Engineer: What is the target, and where is its site?

Analyst: It is the HTH-type transcriptional regulator TrpI from Alphaproteobacteria, possibly just one domain. The site combines a proline-rich loop with neighbouring helical surfaces. All structures and outcomes here are computed, so read every binding effect as a prediction rather than a measurement.

Engineer: The target sequence is: MAVAPPRPKGPPLNALRAFEAAARLGSFSLAALELNVSPGAVAQHVKAIELWAGASLFERHAQGVRLNQIGERVLPDFEAAFDLLADASRKLRLAAAPSEIRIAALPSVAQLWLSPRLPKIRRVIP

The starting nanobody is: QVQLQESGGGLVQAGGSLRLSCAASGSIDDDDLMGWYRQAPGKQREFVAISIVGRTDYAGSVKGRFTISRDNAKNTVYLQMNSLEPEDTAVYYCNVEMFFGGYWGQGTQVTVSA

This is the structural model for those sequences.
């Protein structure tokens, strides 16, 4: 029997997503487009993470927003975390796919040469 | 799934006070963002007040008149609204953002008559 620990205490995940996208793209509007939400929703989430942290993470510039020193220090960790989450999600989708679709995900050269031998090669992208 | 129930809205004369409550069906803690938003007819929903980790922030138009507070033991957030003006007339919504998801209440009407 496995008893899962409580979920980690932390700021809202949507606030972290909004912070990462706005920081990487330098624009609340571009982040909103990427996340399929309104720019107001991005601004709200950024305000939430700044309030949670007790510090501003952005400063105003002529063409949008720019990270301040605190934001610049932490952004790489959030970029890496969301990249890992995206990678894990892709791996899950591929692992759950039928065998025929898993072949289609192989590089095209490998597909051409390995299709008749697929039962020995069930590898999807690691 | 967290369900939110707002209460405390109603009709009040200008200069009056109301206290809104938002009861959550699930546990809340300091890392959860609790907030109040409002939407007047024909306008977009706008930020009113938020609270997280013992810190608060307010829209400029309500600062000094409205106070957000929370009681985590009761899973409830409050909005004390004083010195109400007709421009405060709106449907007020409670919002909770937790690590795993965000939730909205159904809204409660506040109407401030001249």
């Amino acid at each position: 029997m496995a008893v899962a620990p409580p979920r980690p205490k932390g700021p809202p995940l949507n606030a972290l997503r909004a912070f990462e996208a706005a920081a990487r793209l330098g624009s609340f509007s571009l982040a909103a487009l990427e996340l399929n939400v309104s720019p107001g929703a991005v601004a709200q989430h950024v305000k939430a993470i700044e309030l949670w942290a007790g510090a501003s993470l952005f400063e105003r510039h002529a063409q949008g927003v720019r990270l301040n020193q605190i934001g610049e220090r932490v952004l790489p960790d959030f970029e890496a975390a969301f990249d890992l989450l995206a990678d894990a999600s892709r791996k899950l989708r591929l692992a759950a796919a039928p065998s025929e679709i898993r072949i289609a995900a192989l590089p095209s050269v490998a597909q051409l040469w390995l299709s008749p031998r697929l039962p020995k090669i069930r590898r999807v992208i690691p | 799934q967290v369900q939110l129930q707002e209460s405390g809205g109603g009709l009040v004369q200008a200069g009056g006070s109301l206290r809104l409550s938002c009861a959550a069906s699930g546990s809340i803690d300091d890392d959860d963002l609790m907030g109040w938003y409002r939407q007047a007819p024909g306008k977009q929903r706008e930020f009113v007040a938020i609270s997280i980790v013992g810190r608060t922030d307010y829209a400029g138009s309500v600062k000094g008149r409205f106070t957000i507070s929370r009681d985590n033991a009761k899973n409830t957030v409050y909005l004390q609204m004083n010195s109400l003006e007709p421009e405060d007339t709106a449907v007020y919504y409670c919002n909770v953002e937790m690590f795993f998801g965000g939730y909205w209440g159904q809204g409660t009407q506040v109407t401030v008559s001249a």

With each chain numbered sequentially, how do they meet?

Analyst: In the binder's CDR1 loop, Asp29 pairs with target Lys9, Asp31 hydrogen-bonds to Trp52, and Leu33 touches Ala48. CDR2 covers target Lys47, Leu51 and Trp52, while CDR3 meets Pro12 and Leu13. All replacements are in the binder.

Engineer: Does p.Asp31Tyr + p.Phe100Arg strengthen, weaken or preserve binding?

Analyst: It weakens binding greatly, by this prediction. No reliable pose emerges. Binder Phe100 has no steady contact to lose, so removing Asp31's hydrogen bond to target Trp52 is a plausible cause, though the replacements cannot be separated.

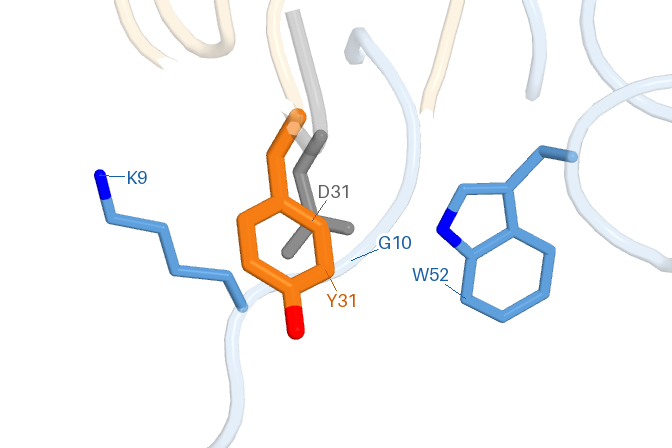
The p.Asp31Tyr replacement, with the old side chain gray, the new one orange, and target Lys9, Gly10 and Trp52 blue. Each close-up shows one of several predicted models, with close polar atoms joined by dashes; the discussion ignores those that don't recur across predictions.

Engineer: Comment on whether p.Ile52Glu + p.Asp57Glu + p.Asn95Lys favours or disfavours binding.

Analyst: It strongly disfavours predicted binding, and the mutant cannot be placed confidently. Binder Ile52 originally rests against target Leu51 and Trp52, where a charge is probably costly to bury. Lengthening Asp57, the partner of target Lys47, or charging the noncontacting position 95 may also matter.

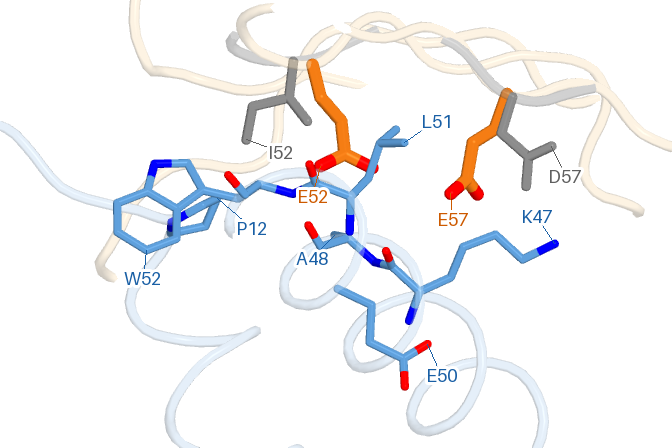
The p.Ile52Glu + p.Asp57Glu replacements, laid onto the earlier pose near target Lys47, Leu51 and Trp52.

Engineer: How does p.Ile52Asn + p.Asp57Phe compare with the best design so far?

Analyst: Its predicted affinity falls far short, with no dependable pose. The binder trades a hydrophobic contact with target Leu51 and Trp52 for a polar amide, and its salt bridge to Lys47 for a bulky ring. Either could be responsible.

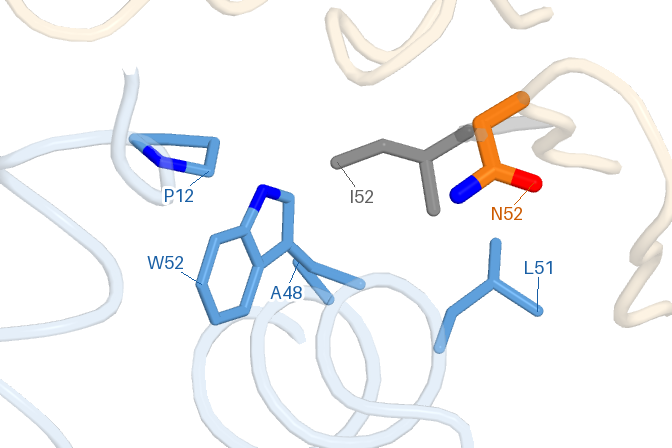
The p.Ile52Asn replacement beside target Ala48, Leu51 and Trp52.

Engineer: Would p.Arg55Leu + p.Phe99Met make binding worse or better?

Analyst: Much worse, as modelled, leaving the placement uncertain. Binder Arg55 hydrogen-bonds to the backbone of target Leu51 and Trp52, which a leucine side chain cannot do. Losing the Phe99 ring against target Leu13 may add to the cost.

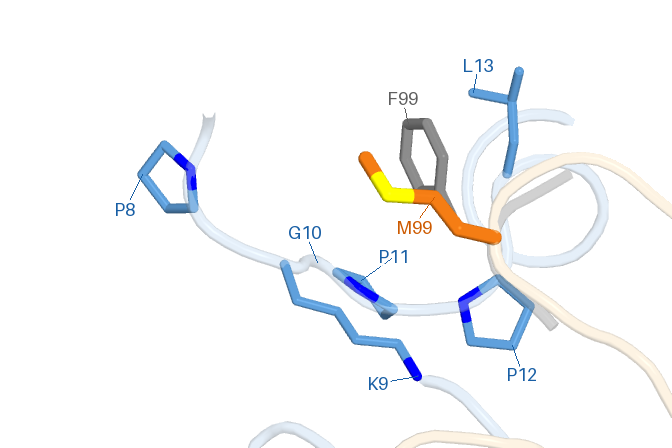
The p.Phe99Met replacement beside target Gly10, Pro12 and Leu13.

Engineer: What is your best estimate for p.Val53Ile + p.Glu97Phe + p.Phe100Ile?

Analyst: Predicted binding weakens sharply. Binder Val53 touches target Trp52, and Glu97 touches Pro12, so larger side chains might crowd both spots. Without a credible pose, that remains conjecture.

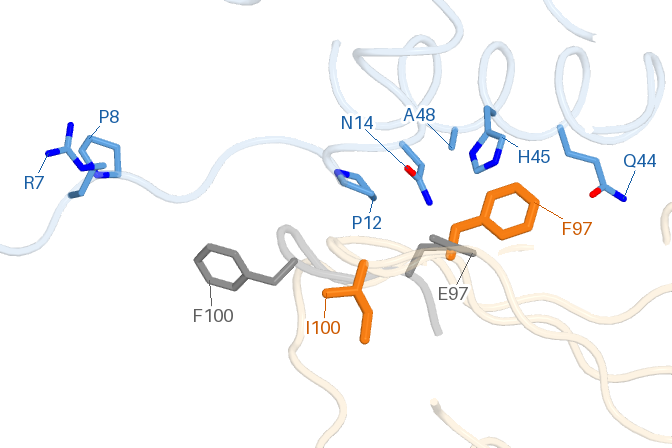
The p.Glu97Phe + p.Phe100Ile replacements with target Pro12, Asn14 and His45.

Engineer: Does p.Asp57Asn favour or disfavour binding?

Analyst: It favours predicted binding and becomes the best design so far. The salt bridge to target Lys47 gives way to simple packing, and binder Ile52 gains contact with target Ala48. A neutral amide may cost less to withdraw from water than a carboxylate, outweighing the lost charge pair.

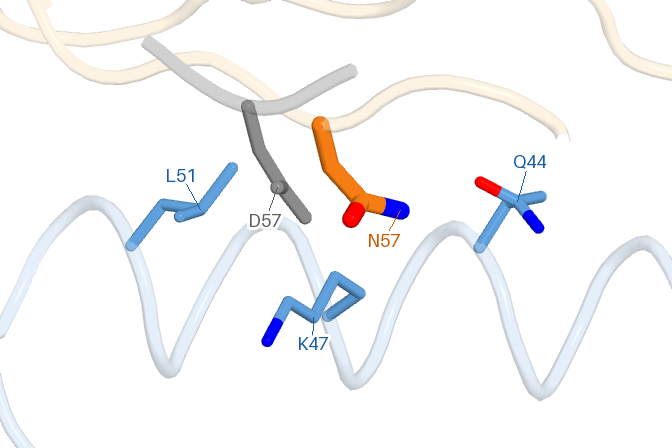
The p.Asp57Asn replacement beside target Gln44, Lys47 and Leu51.

Engineer: With Asn57 carried forward, how does p.Met98Gln + p.Phe99Trp compare?

Analyst: It closely matches the best design so far in predicted affinity and is not kept. Binder Trp99 repeats phenylalanine's contacts with target Gly10 and Leu13, and position 98 stays marginal. Binder Glu97 loses a hydrogen bond to target Asn14.

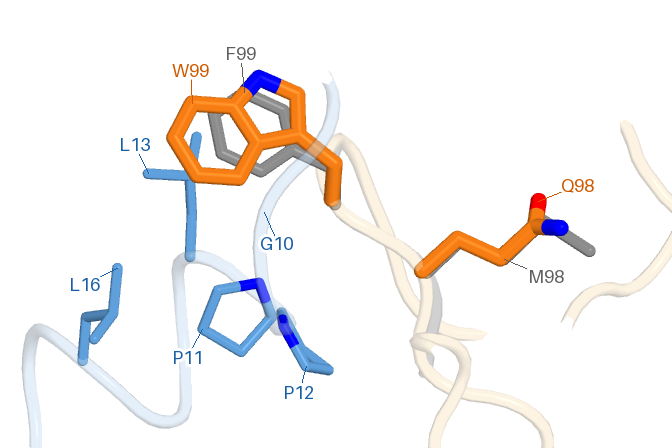
The p.Met98Gln + p.Phe99Trp replacements with target Gly10, Leu13 and Leu16.

Engineer: Would p.Phe99Thr make binding worse or better?

Analyst: Worse, by prediction. Threonine keeps the backbone hydrogen bond and packing with target Leu13 but misses Gly10, probably because it is too short. Binder Ile52 and Glu97 also lose contacts, and gains such as a salt bridge from Asp32 to target Lys9 apparently fail to compensate.

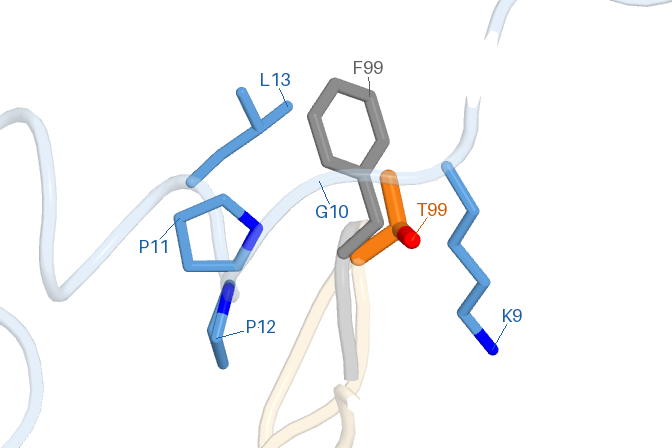
The p.Phe99Thr replacement beside target Gly10 and Leu13.

Engineer: Does p.Asn57Asp + p.Phe100Leu strengthen, weaken or preserve binding?

Analyst: It weakens computed binding. The salt bridge to target Lys47 returns, while binder Ile52 loses target Ala48. Position 100 has no steady contact either way, so the result fits a preference for neutral Asn57 without isolating it.

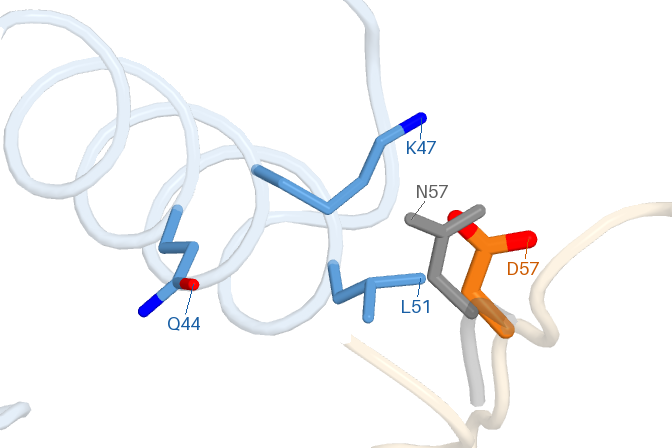
The p.Asn57Asp replacement beside target Lys47 and Leu51.

Engineer: Comment on p.Asn57Asp + p.Phe99Trp + p.Phe100Leu.

Analyst: It strongly disfavours modelled binding. Binder Trp99 reaches target Leu16, but Asp57 sits against Lys47 without a salt bridge, and contacts with target Ala48, Asn14 and His45 disappear. An uncompensated charge and those losses may outweigh the larger ring's reach.

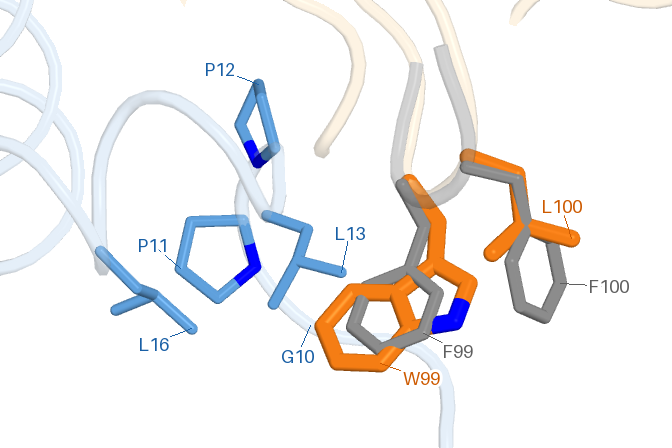
The p.Phe99Trp + p.Phe100Leu replacements with target Gly10, Leu13 and Leu16.

Engineer: How does p.Val53Asp + p.Arg55Tyr + p.Asn57Gln compare in affinity?

Analyst: It is predicted to fall far short, and no convincing pose appears. The mutant puts a charge where valine meets target Trp52, removes the arginine bonded to Leu51's backbone, and lengthens the amide beside Lys47. Any of these could unsettle CDR2.

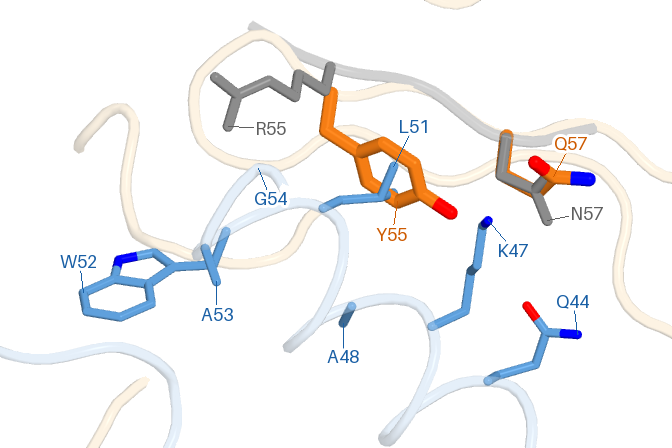
The p.Arg55Tyr + p.Asn57Gln replacements, laid onto the earlier pose near target Lys47, Leu51 and Trp52.

Engineer: Hypothetically, would p.Phe99Trp + p.Gly102Asn bind worse or better?

Analyst: Better, by prediction, and both are carried forward. Binder Trp99 adds target Leu16 while retaining Gly10 and Leu13, plausibly covering more hydrophobic surface. Binder Glu97 switches its hydrogen bond from target Asn14 to His45. CDR1 gains packing on Gly10 and Pro12, while CDR2 loses some on Lys47 and Ala48. Binder Asn102 has no steady contact but might shape the loop, so neither replacement earns sole credit.

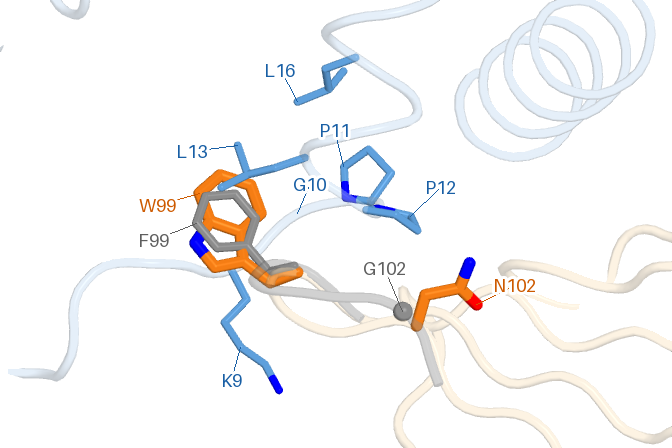
The p.Phe99Trp + p.Gly102Asn replacements with target Gly10, Leu13 and Leu16.

Engineer: What is your estimate for p.Arg55Glu?

Analyst: Predicted binding weakens greatly, with no trustworthy pose. Arginine lies against target Leu51 and Gly54 and donates hydrogen bonds to the backbone of Leu51 and Trp52. Glutamate cannot donate those bonds, and the carbonyl oxygens at this helix end probably repel it.

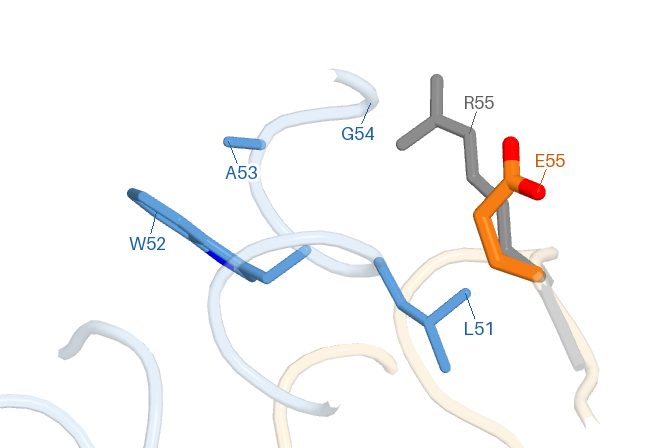
The p.Arg55Glu replacement, laid onto the earlier pose near target Leu51, Trp52 and Gly54.

Engineer: Does p.Asp31Met favour or disfavour binding?

Analyst: It disfavours modelled binding. Methionine touches target Lys9, Gly10 and Trp52 but gives up the hydrogen bond to Trp52. New polar contacts form elsewhere with target Lys9 and Asn14, yet apparently do not repay that loss.

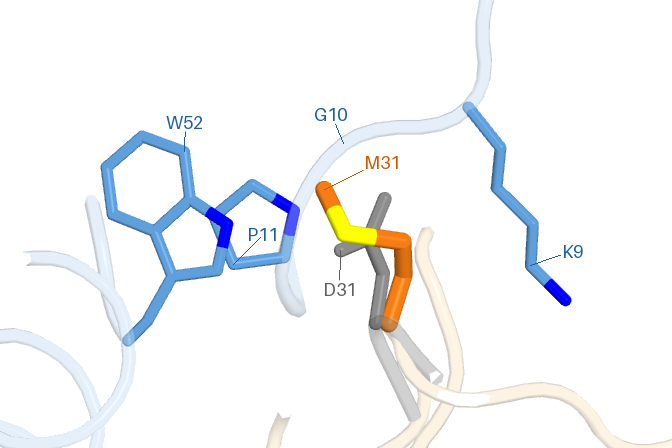
The p.Asp31Met replacement beside target Lys9, Gly10 and Trp52.

Engineer: How does p.Ile52Leu compare with the best design so far?

Analyst: It falls far short in predicted affinity. Leucine keeps target Leu51 and Trp52 and adds Ala48, but binder Asp31 loses its Gly10 contact and its hydrogen bond to Trp52. Different branching may shift the neighbouring loop, although the contacts hardly explain so large a drop.

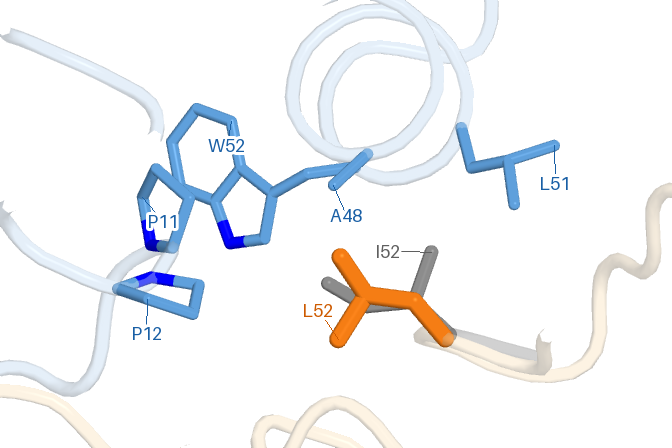
The p.Ile52Leu replacement beside target Ala48, Leu51 and Trp52.

Engineer: Would p.Val53Ala + p.Met98Gln + p.Phe100Leu make binding worse or better?

Analyst: Better, as computed, and all three are kept. Their contacts are unchanged: binder Ala53 meets target Trp52, Gln98 grazes Pro12 and Leu13, and Leu100 rests on Leu13, as Phe100 does by this stage. Binder Ile52 regains target Ala48. Smaller side chains may let the loops settle closer, but no single replacement is isolated.

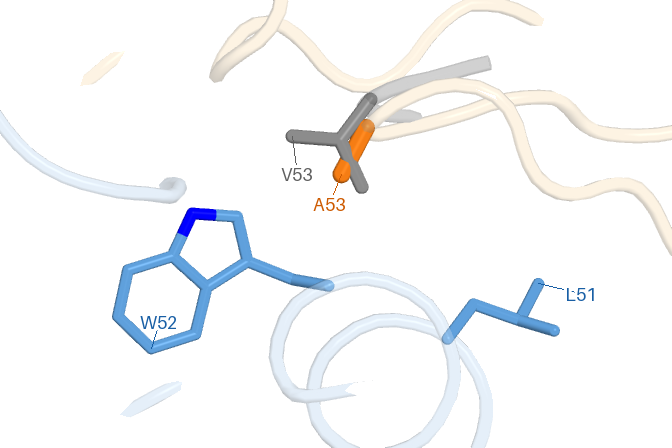
The p.Val53Ala replacement beside target Leu51 and Trp52.

Engineer: Does p.Leu33Asn + p.Ile50Phe + p.Arg55Lys strengthen, weaken or preserve binding?

Analyst: It weakens predicted binding. Binder Asn33 only brushes target Pro12 and Ala48, where leucine packs. Lys55 keeps the hydrogen bond to target Leu51 but loses Trp52 and Gly54, perhaps because it lacks arginine's broad donor group. Binder Phe50 adds target Lys47 and Ala48, while Ile52, Glu97 and Leu100 all shed packing.

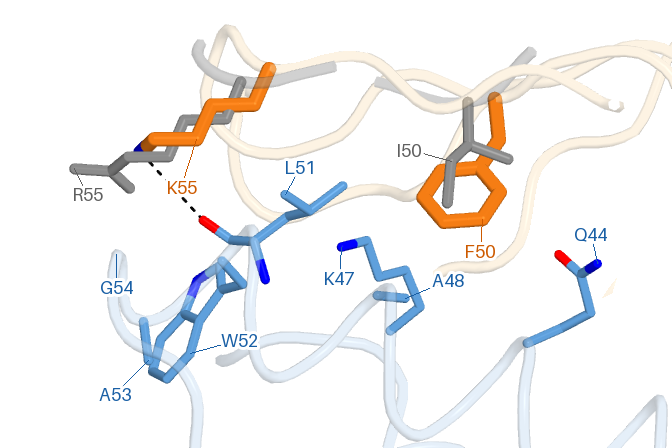
The p.Ile50Phe + p.Arg55Lys replacements with target Lys47, Leu51 and Trp52.

Engineer: Comment on whether p.Ile52Met + p.Thr56Trp favours or disfavours binding.

Analyst: It disfavours computed binding. Methionine leaves target Leu51 and picks up Pro11 and Pro12, while binder position 56 remains peripheral. Binder Asp31 again loses target Gly10 and its hydrogen bond to Trp52, which may outweigh a salt bridge gained between Asp29 and target Lys9.

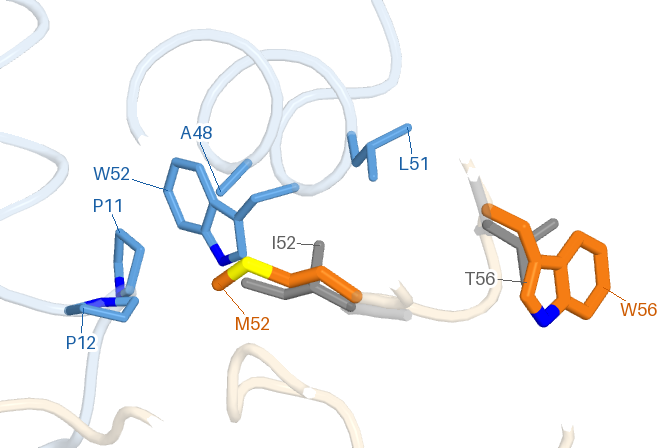
The p.Ile52Met + p.Thr56Trp replacements with target Pro11, Pro12, Leu51 and Trp52.

Engineer: Which design is best overall?

Analyst: The one carrying p.Val53Ala + p.Asp57Asn + p.Met98Gln + p.Phe99Trp + p.Phe100Leu + p.Gly102Asn. It is predicted to bind far better than the start, with a confidently modelled interface.

Its sequence is: QVQLQESGGGLVQAGGSLRLSCAASGSIDDDDLMGWYRQAPGKQREFVAISIAGRTNYAGSVKGRFTISRDNAKNTVYLQMNSLEPEDTAVYYCNVEQWLGNYWGQGTQVTVSA

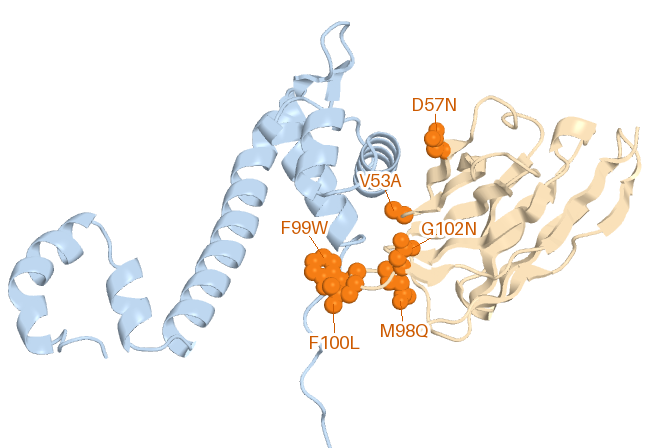
The whole final complex, with the target pale blue, the binder pale orange, and side chains that differ from the start as orange spheres.

Engineer: What does this target want from a binder?

Analyst: The predictions favour closely fitted hydrophobic contacts bordered by specific hydrogen bonds. Around target Ala48, Leu51 and Trp52, they favour isoleucine at binder position 52, supported by Leu33, Ile50 and a small nonpolar residue at 53. Binder Arg55 supplies donors to the helix-end backbone, and Asp31 hydrogen-bonds to target Trp52. Beside target Lys47, neutral Asn57 is preferred to aspartate, the only gain traced to a single replacement.

Around target Gly10, Leu13 and Leu16, they favour an aromatic residue at binder position 99, although tryptophan's showing depends on the accompanying replacements. Binder Leu100 adds packing on Leu13, and Glu97 engages target Pro12 and His45.

The predictions argue against reshaping Ile52, even to leucine, making position 55 acidic, shrinking position 99 to threonine, or trading Asp31's hydrogen bond for packing. An added salt bridge or contact does not by itself mean stronger predicted binding.